Interviewer: The target is a DUF3168 domain-containing protein from an unclassified Brevundimonas.

Target sequence: MNIATALRTAAETALRADPATVAVFSPSNVRLYPLAAPMPPVFPYGLMLTDVAGDDTECGEGSEVTLTLELFAREATHAESAAKVEAMAGAARKALTKTLTLAGHVVDDWEFQFDRAVSDPDVLTAHRSVSITYLTSASA

Starting minibinder: QPPPSKEELEEQIQARIAAMGAAVRAQRSERLRERLGEKPSDEEEEERRRARAALPTDESRGELFRLIRLYQSQ

Here is the predicted structure of the unmutated complex.
Amino acid sequence: MNIATALRTAAETALRADPATVAVFSPSNVRLYPLAAPMPPVFPYGLMLTDVAGDDTECGEGSEVTLTLELFAREATHAESAAKVEAMAGAARKALTKTLTLAGHVVDDWEFQFDRAVSDPDVLTAHRSVSITYLTSASA
Amino acid sequence: QPPPSKEELEEQIQARIAAMGAAVRAQRSERLRERLGEKPSDEEEEERRRARAALPTDESRGELFRLIRLYQSQ
Repeated sequence: MNIATALRTAAETALRADPATVAVFSPSNVRLYPLAAPMPPVFPYGLMLTDVAGDDTECGEGSEVTLTLELFAREATHAESAAKVEAMAGAARKALTKTLTLAGHVVDDWEFQFDRAVSDPDVLTAHRSVSITYLTSASA
Repeated sequence: QPPPSKEELEEQIQARIAAMGAAVRAQRSERLRERLGEKPSDEEEEERRRARAALPTDESRGELFRLIRLYQSQ
């Protein structure tokens, strides 16, 4: 299985299994998409952006796979939207900063990269970006 | 100028995701150098402070999300 697909699947599984994450994503029940949400989107939701880099990706000798969650919330006020998306980011960070089960791969280590606000053109939408890098090798 | 196809948008989006990943890797390399025990000079400390403040610009992230929203509307 492609490592980016394996990571998105593992992240989705971890987030949906985490009670704190489920609670803060309510009522949407942890809506996650690999690149595109339906239009119009149902809030709250997240995009699972992945980037694969490594010194050698052809034989799986060691890959860095970065998952970046782009989280979106929209509440009655901007302040409520910001508070919601901050809670989502905090829960997601805790659920994902650990060894994940990636099919066909071994997670050797993980490192939190950042959690920060991102500007959104819609004044009621709050957008927050959380990034974690996983160091992986192929399983035999 | 015709609007980009969904496939062209996906390629542009992936290229920008890769660029953001490169920025993340550069910052990670900086942190690793610090953990390997090399003391930063005063100049390196100032550059580190600037690098933290100057992670991928709002402009470049704004363009990525404009492309993602356009892709979603297709």

Designer: All structures and binding effects here, however plausible, are computed rather than measured.

Interviewer: What happens with binder mutations Val24 to Phe and Phe65 to Met?

Designer: Predicted binding is about the same, so the starting design stays the baseline. Phe24 lies against target Gln113 and Phe114, as valine does. Met65 keeps target Glu70 and His127 but trades Val118 for Phe72.

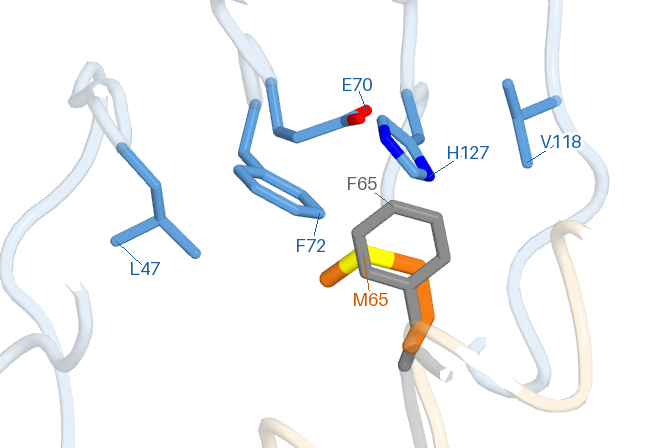
Phe65 to Met near target Glu70, Phe72 and His127, with the old side chain gray, the new orange and target residues blue. Dashes in these pictures mark polar contacts in a single prediction; a bond that most other predictions lack is treated as absent in the text.

Interviewer: And Ala18 to Val, Val24 to Asn and Phe65 to Leu?

Designer: They are expected to reduce affinity, and the mutant cannot be placed reliably. Polar asparagine may suit target Phe114 poorly, but any of the three could be responsible.

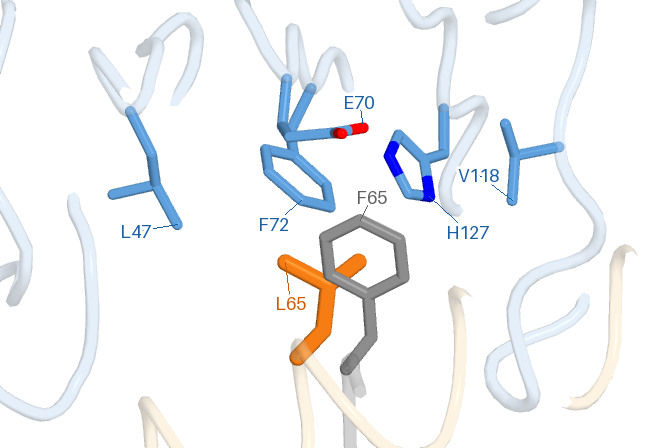
Phe65 to Leu near target Glu70, Val118 and His127.

Interviewer: What about Arg31 to Phe with Arg69 to Tyr?

Designer: A predicted loss, with no dependable binding position. The baseline's Arg31 and Arg69 form salt bridges with target Glu111 and Asp120, respectively, which uncharged rings cannot replace.

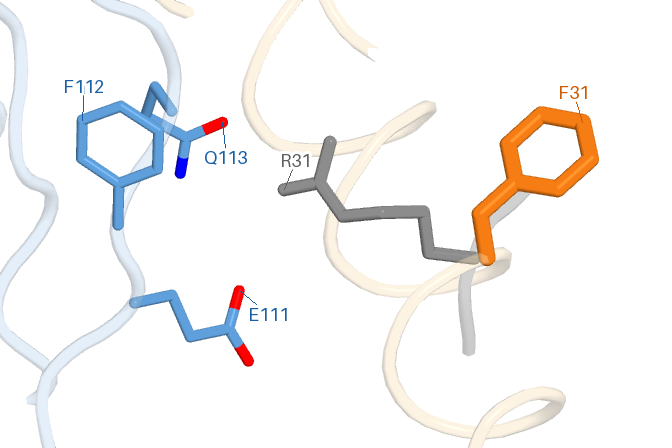
Arg31 to Phe beside target Glu111 and Gln113.

Interviewer: Met20 to Gln, Arg61 to Gln and Phe65 to Met?

Designer: The modelled interaction holds roughly steady, and the baseline stands. Gln61 removes a positive charge near target Arg116 and hydrogen-bonds to Glu70. Met65 meets target Leu47, Phe72 and His127, while Gln20 stays marginal. Hydrogen bonds lost elsewhere may offset any benefit.

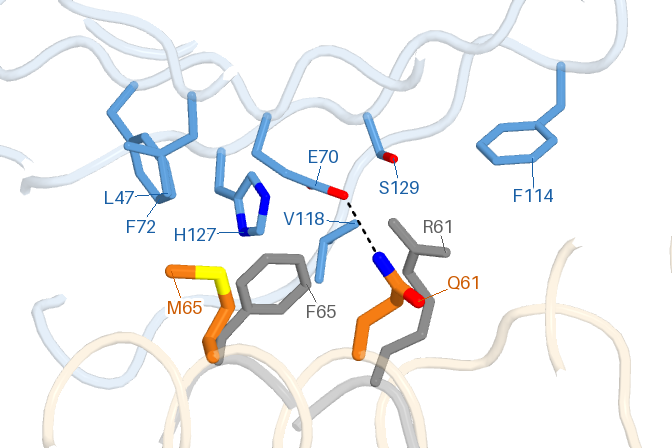
Phe65 to Met and Arg61 to Gln near target Glu70, Phe72 and His127.

Interviewer: Ile68 to Met alone?

Designer: It is predicted to diminish binding, leaving the complex uncertain. Ile68, in binder helix 3, rests on target Leu47. Its branched shape may fit better than flexible methionine.

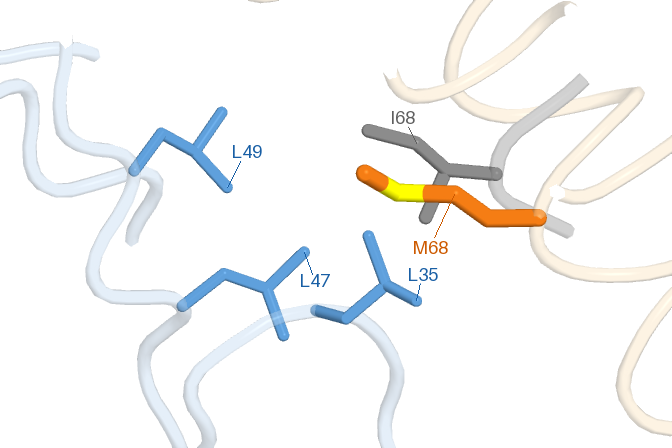
Ile68 to Met beside target Leu35, Leu47 and Leu49.

Interviewer: How do Arg28 to Lys, Arg31 to Tyr and Gln72 to Thr fare?

Designer: The modelled interaction gets weaker, with no trustworthy arrangement. In the baseline, Arg28 pairs with target Glu64 and Glu111, Arg31 with Glu111, and Gln72 hydrogen-bonds to the target's Ala37 backbone. Lysine keeps the charge, but all these links are at risk.

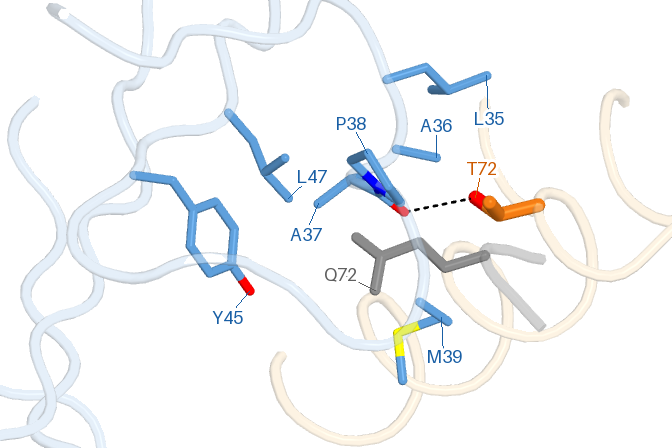
Gln72 to Thr by target Ala36, Ala37 and Met39.

Interviewer: Ile17 to Phe?

Designer: That is expected to reduce affinity, and the binder's placement becomes doubtful. Ile17, in helix 1, touches Leu49 on a target strand, where a ring may be too bulky.

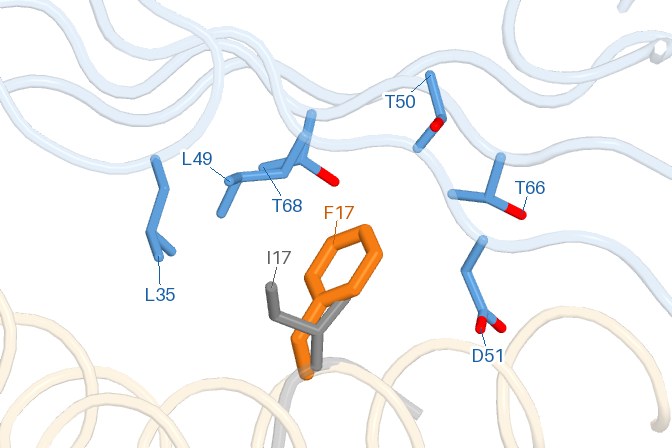
Ile17 to Phe near target Leu49 and Asp51.

Interviewer: Arg31 to Ala, Arg35 to Glu and Phe65 to Arg?

Designer: Predicted binding falls, without a credible complex. Binder Arg35 has no steady contact to lose. Likelier causes are removing the bridge to target Glu111 or putting a charge against target Val118.

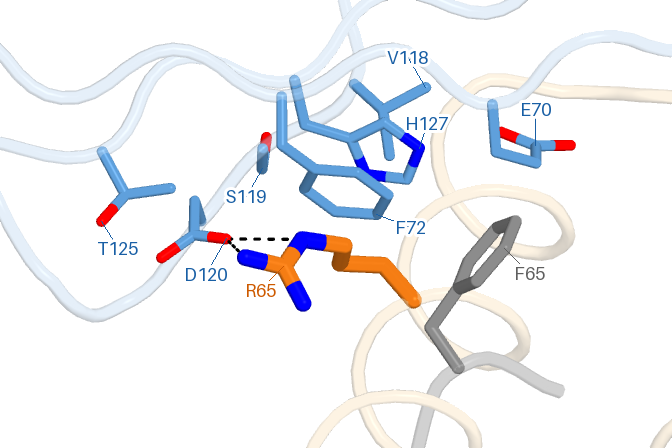
Phe65 to Arg near target Glu70, Val118 and His127.

Interviewer: Arg69 to Trp?

Designer: A predicted gain, and this mutant becomes the baseline. Position 69 gives up its salt bridge with target Asp120 and lays its ring against target Met39 and Pro41. Binder Met20 also meets target Thr68. The added nonpolar contact may outweigh the lost bridge.

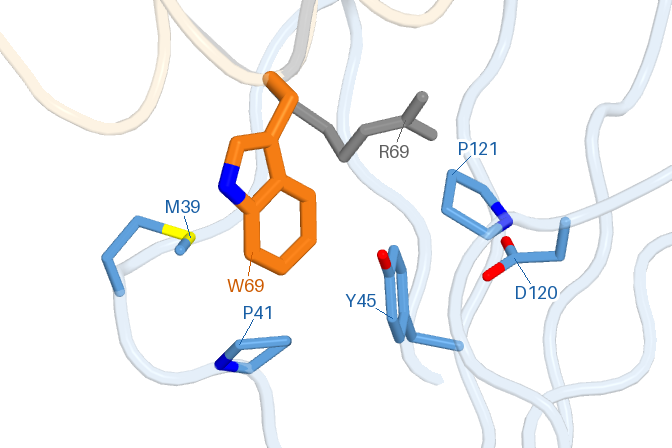
Arg69 to Trp among target Met39, Pro41 and Asp120.

Interviewer: Val24 to Phe with Arg61 to Leu?

Designer: They are predicted to boost binding greatly, and both join the baseline. Phe24 spans target Thr66, Gln113 and Phe114. Leu61 removes the like charge beside target Arg116 and adds contact with Phe114 and Val118. Binder Met20 and Pro56 also meet target Phe114, suggesting a shared hydrophobic cluster. Neither mutation gets sole credit, especially as Phe24 with Met65 brings no predicted gain.

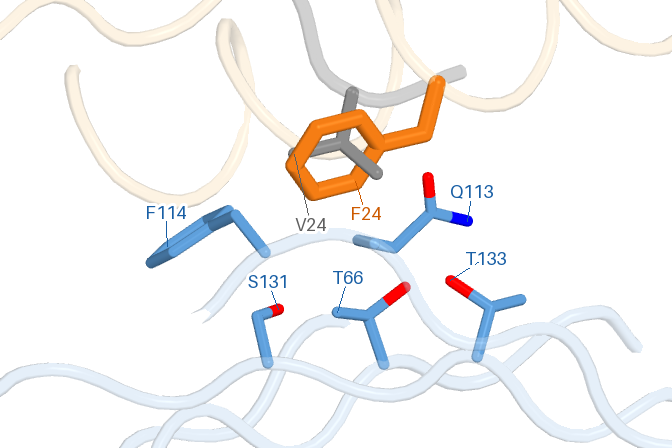
Val24 to Phe against target Thr66, Gln113 and Phe114.

Interviewer: Glu10 to Ala, Gly21 to Ala and Phe24 to Val?

Designer: The modelled interaction gets much weaker, and no reliable placement emerges. Valine presumably covers less of Phe24's patch. Alanines could also lose Glu10's contact with target Leu35 or crowd target Asp51, which Gly21 grazes.

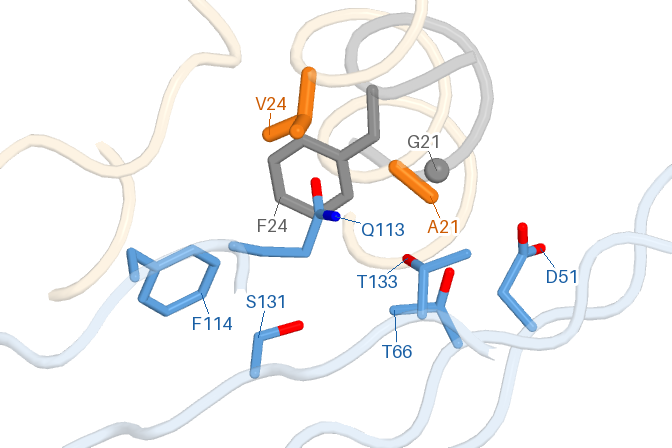
Phe24 to Val and Gly21 to Ala near target Asp51, Gln113 and Phe114.

Interviewer: Trp69 back to Arg?

Designer: Expected affinity hardly moves, so the baseline keeps tryptophan. In this background Trp69 only brushes target Met39, and arginine finds no lasting partner. The position now seems to matter little.

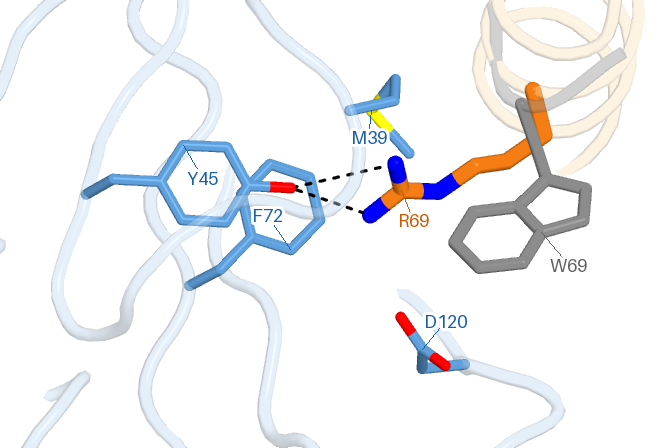
Trp69 to Arg near target Met39 and Asp120.

Interviewer: Ala18 to Lys, Phe24 to Thr and Arg25 to Trp?

Designer: A large predicted loss, with the complex unresolved. Threonine gives up the ring against target Phe114, and tryptophan cannot keep Arg25's salt bridge with target Asp51. Either could matter, as could lysine replacing the peripheral Ala18.

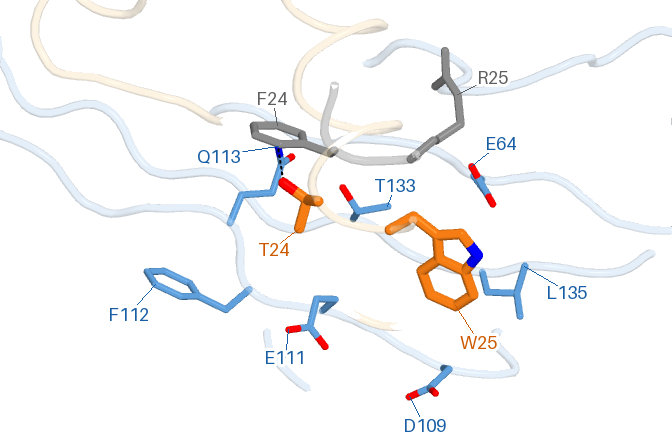
Arg25 to Trp and Phe24 to Thr near target Glu64, Glu111 and Gln113.

Interviewer: Ile17 to Leu, Leu32 to Arg and Trp69 to Arg?

Designer: Together they are expected to enhance affinity, and all enter the baseline. Leu17 keeps target Leu49 but leaves Asp51, while neither arginine makes steady contact. Binder Gln14 gains a hydrogen bond to the target's Thr50 backbone, and binder Ile13 meets target Leu35. Helix 1 may sit better, though the contacts don't single out a cause.

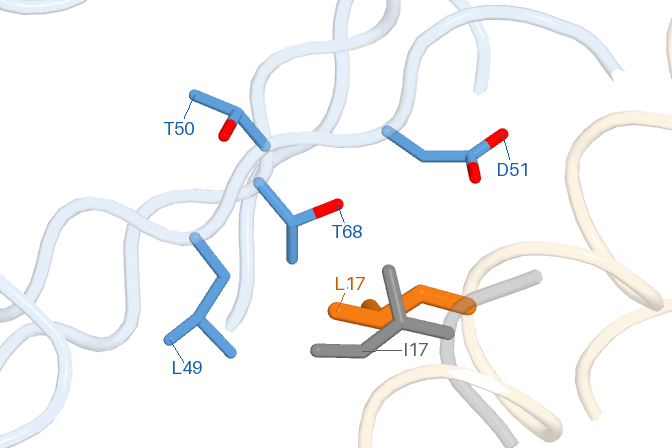
Ile17 to Leu beside target Leu49, Thr50 and Asp51.

Interviewer: Leu17 to Arg with Gly21 to Asp?

Designer: These are predicted to diminish binding sharply, leaving no convincing fit. Arginine would put a charge against nonpolar target Leu49, and aspartate could repel target Asp51.

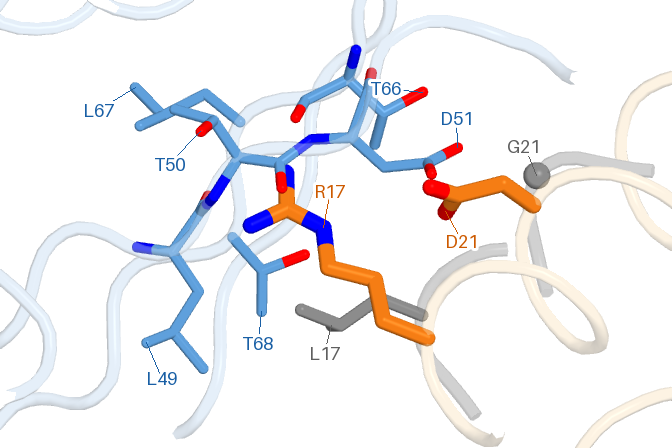
Leu17 to Arg and Gly21 to Asp, overlaid on the baseline's pose, near target Leu49 and Asp51.

Interviewer: Glu10 to Ile, Gln14 to His and Tyr71 to Asp?

Designer: Expected affinity drops steeply. Ile10 still touches target Leu35, but His14 loses glutamine's hydrogen bonds to target Thr50 and Asp51. Asp71 gives up tyrosine's hold on target Leu35 and Ala36. Binder Ile13, Ile68 and Gln72 also lose that leucine, suggesting this whole end loosens.

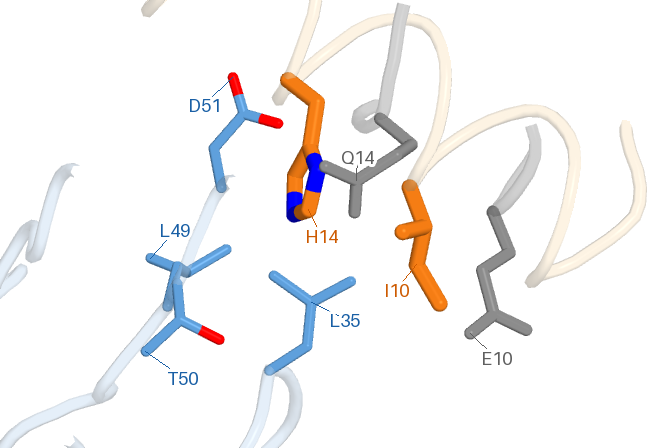
Gln14 to His and Glu10 to Ile near target Leu35, Thr50 and Asp51.

Interviewer: Phe24 to Asn, Arg28 to Glu and Gln72 to Arg?

Designer: The modelled interaction becomes far weaker, and the binding position is unclear. Glu28 would face target Glu64 and Glu111 with a like charge. Phe24's ring also goes, and Gln72's hydrogen bond to the target's Leu35 backbone may go too.

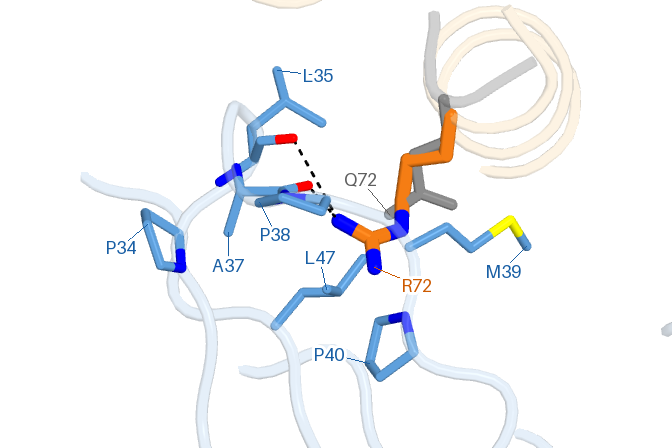
Gln72 to Arg by target Leu35, Ala37 and Met39.

Interviewer: Glu10 to Gln, Pro56 to Lys and Tyr71 to Glu?

Designer: A major predicted loss, without a dependable structure. The baseline's Glu10 and Tyr71 touch target Leu35, and Pro56, in a binder loop, meets target Phe114. New charges at 56 and 71 may suit those nonpolar partners poorly.

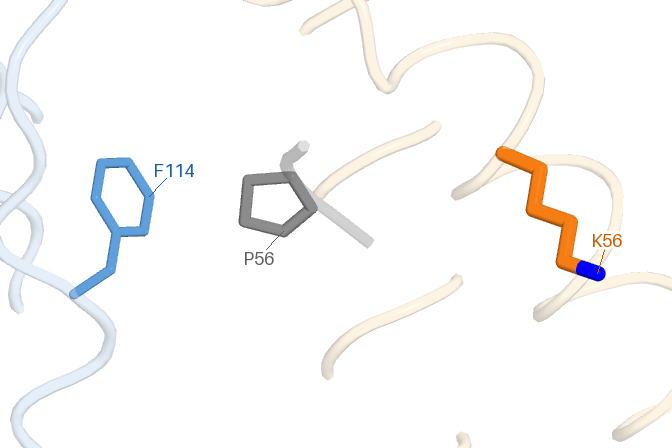
Pro56 to Lys, overlaid on the baseline's pose, beside target Phe114.

Interviewer: Which design comes out best?

Designer: The baseline carrying Ile17 to Leu, Val24 to Phe, Leu32 to Arg and Arg61 to Leu. It is predicted to bind far better than the start, with a confidently modelled interface.

Its sequence: QPPPSKEELEEQIQARLAAMGAAFRAQRSERRRERLGEKPSDEEEEERRRARAALPTDESLGELFRLIRLYQSQ

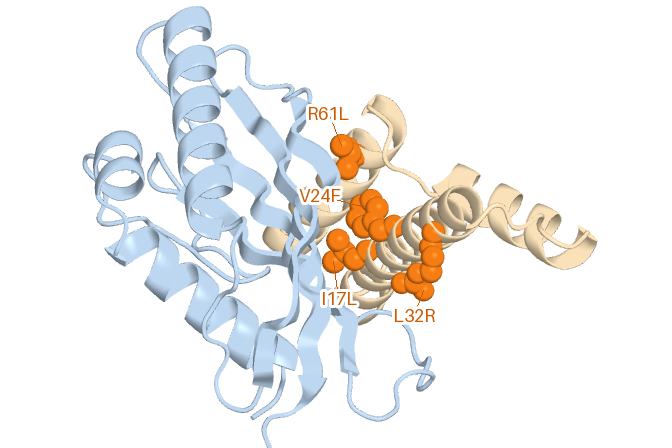
The final complex, with the target pale blue, the binder pale orange and side chains differing from the start as orange spheres.

Interviewer: What does this target want from a binder?

Designer: The predictions favor nonpolar cover for target Phe114, supplied by binder Phe24, Pro56 and Leu61. They favor an aliphatic residue at 17 against target Leu49, and Ile13, Ile68 and Tyr71 around target Leu35. Binder Phe65 covers target Phe72, Val118 and His127, though methionine seems tolerated in earlier backgrounds.

Among polar contacts, they favor keeping binder Arg25, Arg28 and Arg31 opposite target Glu64 and Glu111, and binder Asp58 opposite target Arg116. Binder Gln14 and Gln72 supply hydrogen bonds to the target backbone, while position 69 appears dispensable.

They disfavor phenylalanine at 17 and methionine at 68. With less certainty, since these mutations come in groups, they disfavor small or polar residues at 24, charges against the nonpolar patches, and acidic residues facing the target's own.